The starting design is a 66-residue helical minibinder set against the Immunity protein 30 domain-containing protein from Lactococcus hodotermopsidis. All structures and binding effects described here are computed, and none has been measured.

Target: MVSNMGKLLEEIKHSLENERDFNKTVNILKPLDEEVLREALICLAIDSQNMNYYFLILQLIQENETWTHHLTASRLLSVSLVSFEGAENIALNHLRRAIELDNDNVELKL

Starting design: MSLEEEKREAIRKIIDEYPDEAVEILEEILKKEPSGFIKILIAEELYKEIKKGKKRYVKLLKKILF

The two are predicted to dock like this:
Amino acid sequence: MVSNMGKLLEEIKHSLENERDFNKTVNILKPLDEEVLREALICLAIDSQNMNYYFLILQLIQENETWTHHLTASRLLSVSLVSFEGAENIALNHLRRAIELDNDNVELKL
Amino acid sequence: MSLEEEKREAIRKIIDEYPDEAVEILEEILKKEPSGFIKILIAEELYKEIKKGKKRYVKLLKKILF
């Protein structure tokens, strides 16, 4: 995994930024474990400050809304893209939604 | 160590070392630094404690989220 992370980052960056192929990039991301997905998006967004990395996780959420994708979106905005206007509030909304979805496993009523 | 990791570790130290005062301390931090970044870090760590059964944090977590 560690030896492959650099190749993965290059593949994602090339597909999104050089080829400008959003749909291809979504398809690269779909099979990834959430931890790998989160690390990759956070790293690439820090480097580029490109909001399209947030739009990628939004598309994944649209296709399969999971608490872990919402947590990834929250972290992406709050860690990598915090300088964009509204990012902190949008990140908080994602965290709220992640907790709501995960809440089926706890007795927390929000 | 990243800024996120440093702040998260400080939040955990408050919860672990000062459990009786943690809610008051975290509320004071939020009054002084009401940034969304700080809110998110605190909320995440509080949610972890609530899942362990620490119900004392439920009210503060709800305040942050809503």

The binder engages mainly through its third and fourth helices. Along helix 3, Ile40 rests against target Ser78, Ala91 and Leu92, Glu44 forms a salt bridge with target Arg75, and Tyr47 and Lys51 both reach target Asp102. Leu65 in helix 4 and the terminal Phe66 lie against target Arg96. Throughout, residues numbered above 66 belong to the target and the rest to the binder.

The first candidate changes glycine 36 to glutamate and glutamate 44 to arginine, and comes out behind the starting design in the prediction. It has no reliable placement on the target. Gly36 originally makes a backbone hydrogen bond to target Glu88 and Glu44 pairs with Arg75, so both changes could bring like charges together.

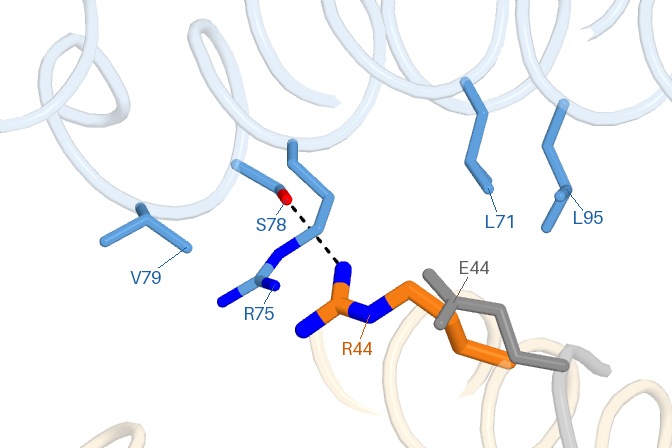
Glutamate 44 to arginine near target Arg75 and Leu95, with the old side chain gray, the new one orange and target residues blue. Dashes in these pictures mark polar contacts in a single prediction; the discussion ignores those that don't recur across predictions.

Changing glutamate 4 to lysine and phenylalanine 37 to threonine leaves the prediction about level. Position 4, in helix 1, trades contact with target Val79 for a hydrogen bond to the Ser78 backbone, while position 37 trades contact with Ser78 for a hydrogen bond to Glu88. Gains and losses may cancel, and the starting design is retained.

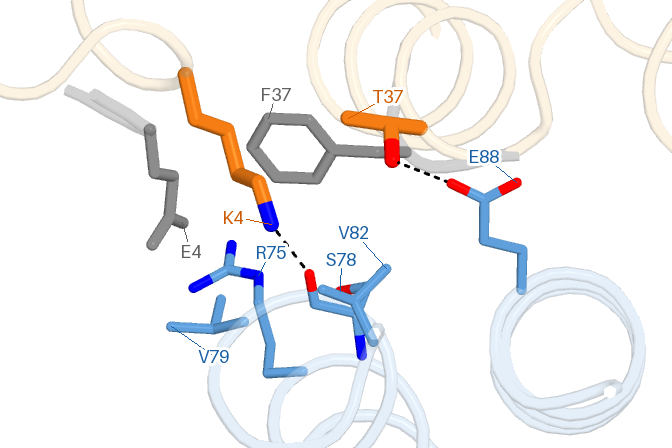
Phenylalanine 37 to threonine and glutamate 4 to lysine, with target Ser78, Val79 and Glu88.

With isoleucine 40 to valine and valine 58 to lysine, the next candidate comes out ahead in the prediction. The smaller Val40 leaves target Ser78 but keeps Ala91 and Leu92. Lys58, in helix 4, preserves contact with Leu108 and is long enough to hydrogen-bond to the Glu107 backbone. Phe37 also gains neighbors, while Glu44 loses Leu95. Either change could be responsible, and both are carried forward.

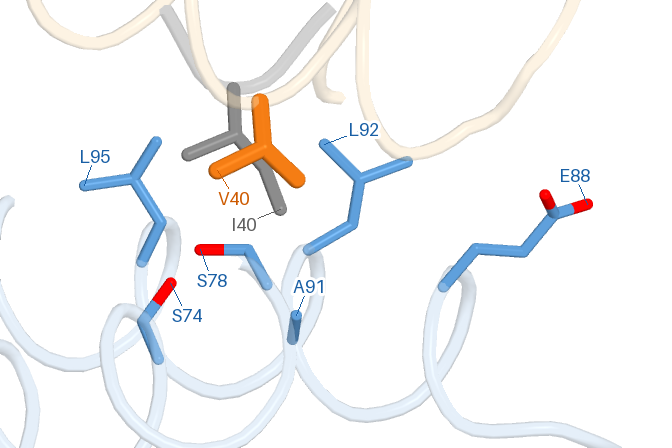
Isoleucine 40 to valine beside target Ser78, Ala91 and Leu92.

Tyrosine 47 to serine with isoleucine 50 to methionine falls far behind the best design so far in the prediction, with no dependable binding position. Tyr47 had covered target Ile99, Asn105 and Leu108 while hydrogen-bonding to Asp102, a span serine is probably too short to reproduce. Ile50 had only grazed Glu107 and Leu108.

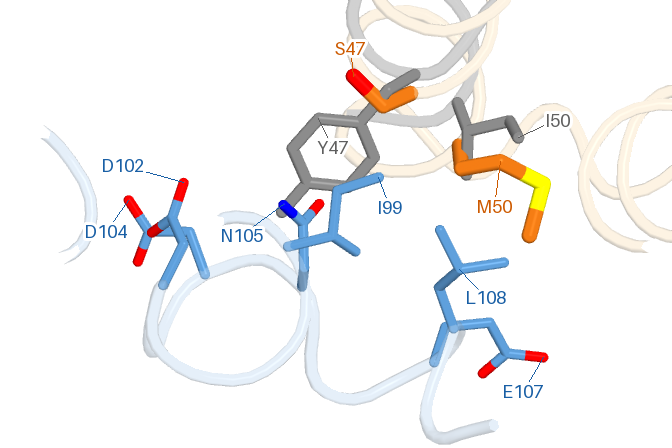
Tyrosine 47 to serine and isoleucine 50 to methionine near target Ile99, Asp102 and Leu108.

A candidate carrying tyrosine 47 to leucine and isoleucine 64 to valine also comes out far behind, its modelled placement uncertain. Leucine offers nonpolar bulk but cannot hydrogen-bond to target Asp102. Ile64, in helix 4, had only marginal contact with Leu92.

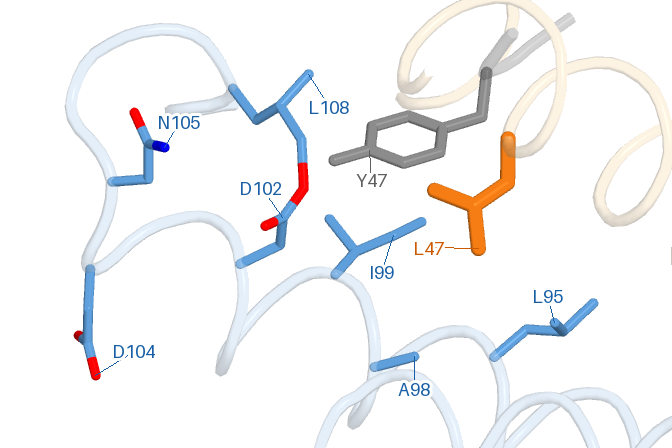
Tyrosine 47 to leucine among target Ile99, Asp102 and Leu108.

For tyrosine 47 to histidine with leucine 65 to asparagine, the prediction is again far behind and settles on no clear arrangement. Histidine has a ring and can hydrogen-bond, but it is shorter than tyrosine. Asparagine puts a polar group where Leu65 had leaned on target Arg96. Either could disrupt the fit.

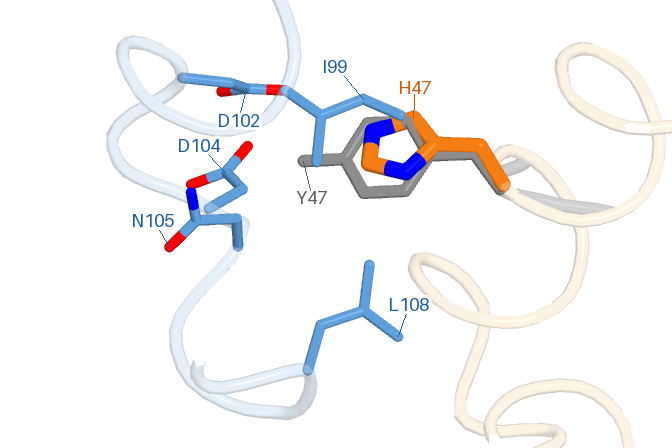
Tyrosine 47 to histidine, overlaid on the earlier design's pose, near target Ile99 and Asp102.

Changing lysine 58 to asparagine and lysine 62 to valine puts the candidate far behind in the prediction. Asn58 loses the hydrogen bond to the target's Glu107 backbone and only brushes Glu107 and Leu108. Val62 makes firmer contact with Leu108 than Lys62 did, but this apparently cannot offset the loss of two long, positive side chains beside an acidic stretch of the target.

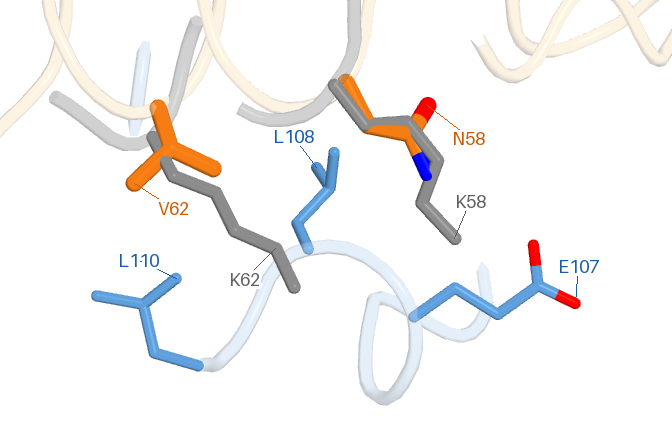
Lysine 58 to asparagine and lysine 62 to valine, with target Glu107, Leu108 and Leu110.

Isoleucine 29 to valine with phenylalanine 66 to tyrosine comes out ahead in the prediction. Tyr66 keeps the ring against target Arg96, touches Leu110 and adds a hydrogen bond to Glu100. The new hydroxyl is a plausible reason, although the helix 2 change at position 29, which has no lasting target contact either way, is not tested separately. This becomes the best design so far.

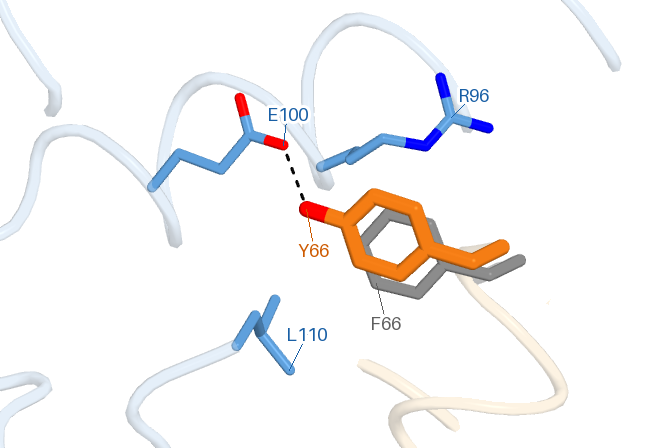
Phenylalanine 66 to tyrosine beside target Arg96, Glu100 and Leu110.

When leucine 61 to phenylalanine is paired with leucine 65 to isoleucine, the candidate drops far behind in the prediction and cannot be placed with confidence. The leucines had met target Leu108 and Arg96, respectively. A larger ring and a side chain that branches near the backbone may fit this face of helix 4 poorly.

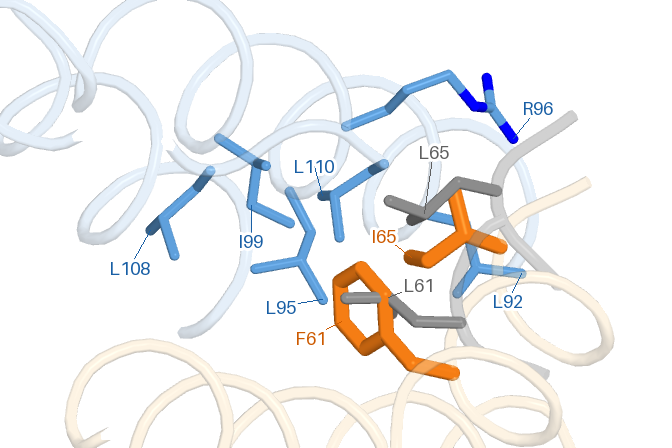
Leucine 65 to isoleucine and leucine 61 to phenylalanine near target Arg96, Ile99 and Leu108.

Tyrosine 47 to isoleucine with isoleucine 50 to threonine lands far behind, and the computed complex is unreliable. Isoleucine lacks both the ring that covered target Ile99 and the hydroxyl that reached Asp102. Threonine adds polarity at a position that had only skimmed Leu108.

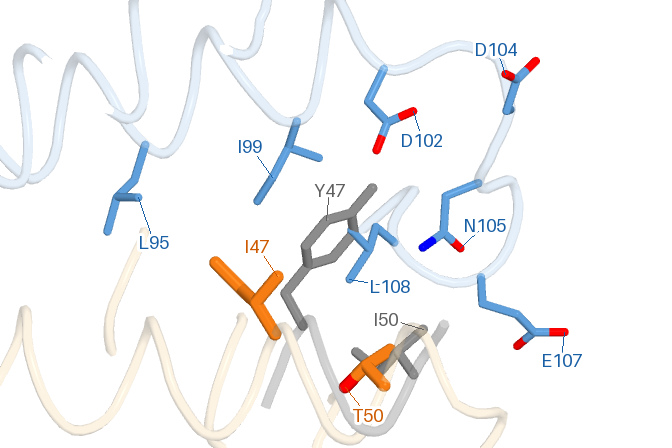
Tyrosine 47 to isoleucine and isoleucine 50 to threonine, with target Ile99, Asp102 and Leu108.

The candidate with phenylalanine 37 to leucine and isoleucine 38 to leucine moves ahead in the prediction. Leu37 gives up target Ser78, Val82 and Ala87, stays against Glu88 and gains a backbone hydrogen bond to it. Position 38 has no persistent target contact before or after. In helix 4, Leu61 moves from Leu108 to Leu110 and Leu65 gains Ile99, while Lys55 and Lys58 lose their bonds to Glu107. The advantage may reflect better overall seating, and both changes are kept.

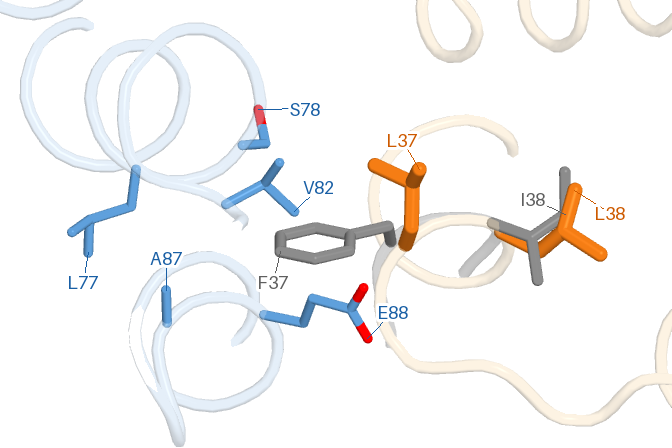
Phenylalanine 37 to leucine and isoleucine 38 to leucine near target Ser78, Val82, Ala87 and Glu88.

Combining tyrosine 47 to leucine with tyrosine 66 to phenylalanine comes out far behind in the prediction, without a trustworthy docking position. The pair removes the hydroxyls that had bonded to target Asp102 and Glu100. Phe66 is compatible with a placed complex in earlier designs, which points toward position 47 as the larger problem.

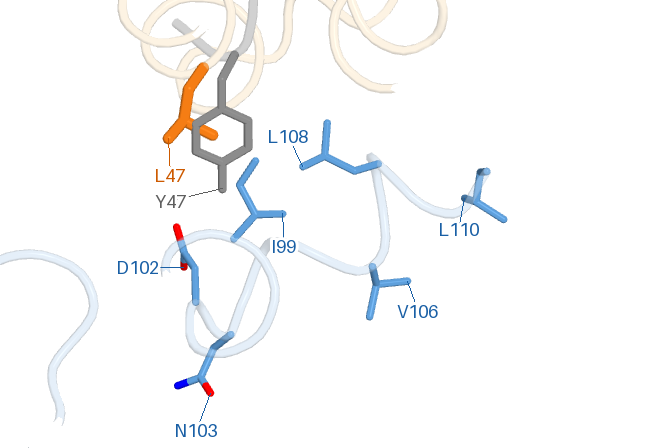
Tyrosine 47 to leucine beside target Ile99, Asp102 and Leu110.

Leucine 37 to methionine with glutamate 44 to asparagine trails far behind in the prediction. The binder shifts, and Met37 spreads over target Ser78, Val82 and Ala87 but loses the backbone bond to Glu88. Neutral Asn44 hydrogen-bonds to Ser74 and still touches Arg75, without the salt bridge. Contacts from Lys39 to Leu92, Val40 to Ala91 and Leu61 to Leu110 disappear, and the new ones apparently do not compensate.

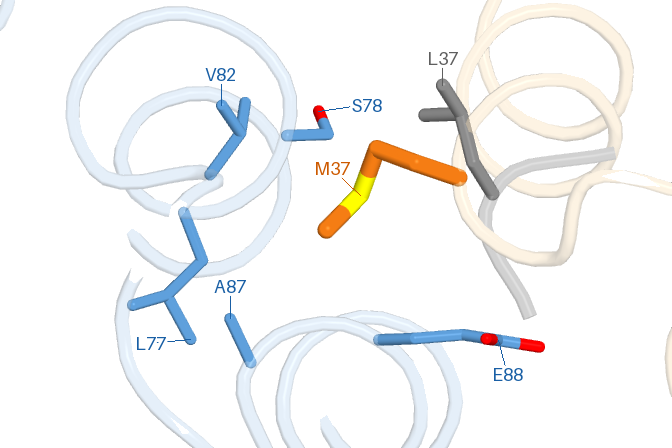
Leucine 37 to methionine near target Ser78, Val82, Ala87 and Glu88.

With lysine 51 to serine and tyrosine 66 to arginine, the prediction falls far behind and leaves the binder's position unresolved. Serine cannot maintain the salt bridge to target Asp102. Arginine could in principle pair with Glu100, but it replaces a ring resting on Arg96 with a like charge.

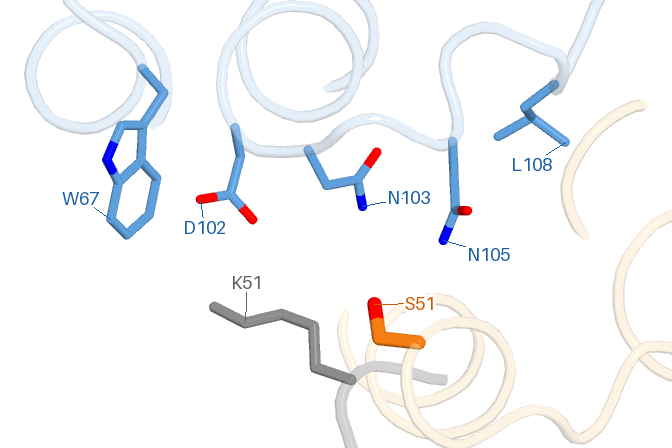
Lysine 51 to serine near target Asp102, Asn103 and Asn105.

Glutamate 44 to leucine with leucine 61 to phenylalanine likewise comes out far behind, with no convincing modelled complex. Leucine removes the countercharge for target Arg75, and phenylalanine may crowd the site where Leu61 meets Ile99 and Leu110.

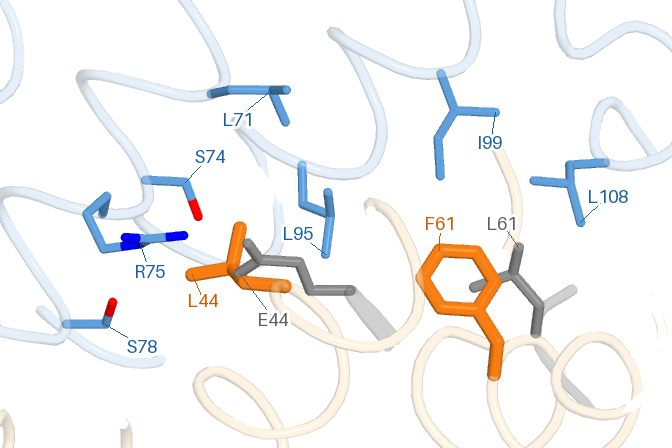
Glutamate 44 to leucine and leucine 61 to phenylalanine, with target Arg75, Leu95 and Ile99.

The pairing of lysine 62 to leucine and leucine 65 to phenylalanine finishes far behind in the prediction. Leu62 still touches target Leu110. Phe65 keeps Arg96 and Ile99 and adds Leu92, Leu95 and Leu110, but its backbone hydrogen bond to Arg96 is gone, as is Leu61's contact with Leu110. The ring may gain surface by displacing better interactions.

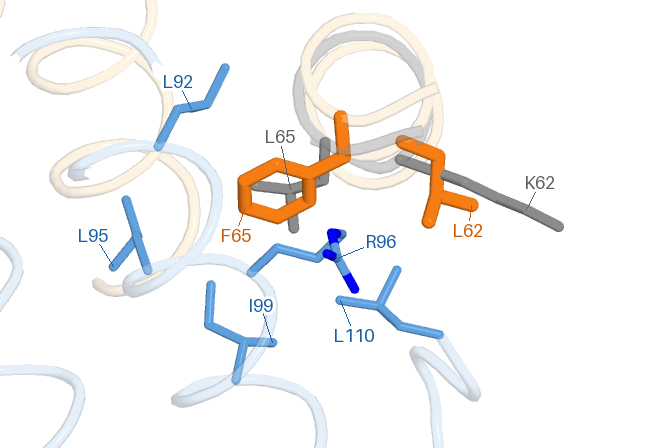
Leucine 65 to phenylalanine and lysine 62 to leucine among target Leu92, Arg96, Ile99 and Leu110.

Changing glutamate 44 to arginine and leucine 61 to arginine leaves the candidate far behind in the prediction, with its placement in doubt. One arginine replaces the partner of target Arg75 with a like charge, and the other brings charge to the nonpolar site at Ile99 and Leu110. Both are plausible liabilities.

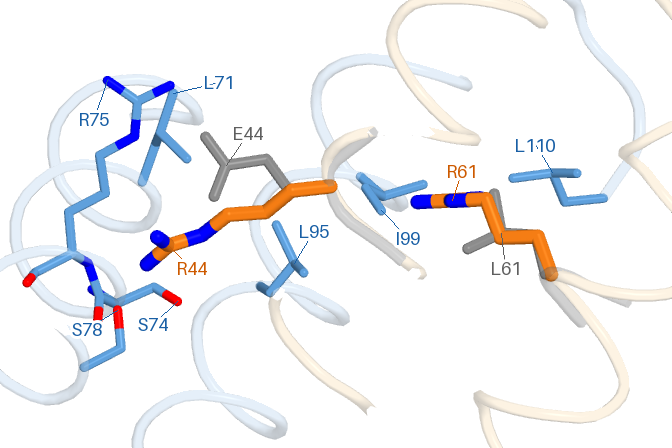
Glutamate 44 to arginine and leucine 61 to arginine, overlaid on the earlier design's pose, near target Arg75, Ile99 and Leu110.

Isoleucine 50 to valine with tyrosine 66 to valine comes out far behind in the prediction. Val50 no longer holds contact with target Leu108, and Val66 loses the Glu100 hydrogen bond and scarcely reaches Arg96. Both side chains seem too short, and helix 4 also rearranges its contacts around Leu110.

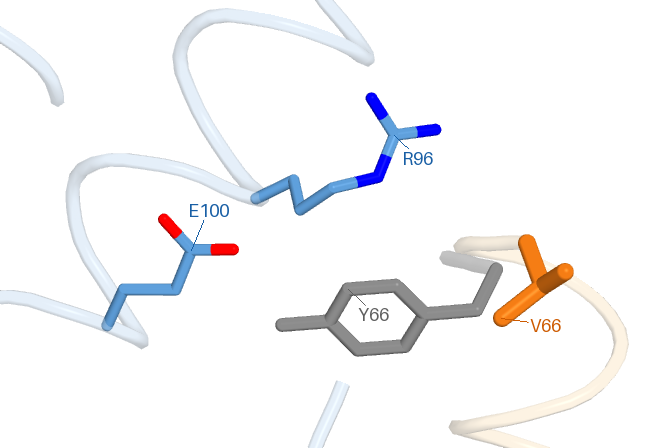
Tyrosine 66 to valine beside target Arg96 and Glu100.

The best design overall carries Val29, Leu37, Leu38, Val40, Lys58 and Tyr66. It comes out far ahead of the starting design in the prediction, and its interface is modelled with confidence.

Final design: MSLEEEKREAIRKIIDEYPDEAVEILEEVLKKEPSGLLKVLIAEELYKEIKKGKKRYKKLLKKILY

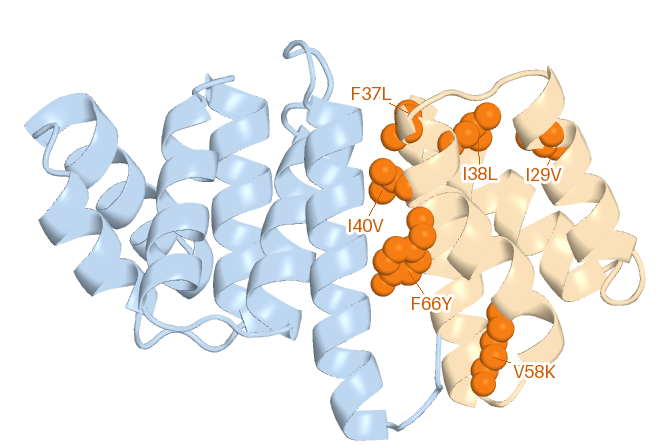
The final complex, with the target pale blue, the binder pale orange and the side chains that differ from the start as orange spheres.

The predictions favor a binder that combines moderately sized nonpolar side chains with well-placed polar partners, although paired changes leave individual contributions uncertain. On helix 3, they favor Gly36 and Leu37 making backbone hydrogen bonds to target Glu88, Val40 against Ala91 and Leu92, an acid at position 44 for Arg75, and lysine at 51 for Asp102. Tyr47 appears central, covering Ile99 while bonding to Asp102, and every candidate that replaces it lacks a reliable placement.

On helix 4, the predictions favor leucines at 61 and 65 around target Ile99, Leu110 and Arg96, with long lysines at 58 and 62 beside Leu110. At the terminus, they favor tyrosine at 66 for Arg96 and Glu100. They disfavor candidates that neutralize or reverse the charge at 44, shorten 47 or 66, or exchange the leucines at 61 and 65 for bulkier, polar or differently branched residues. Additional contacts alone do not ensure stronger predicted binding.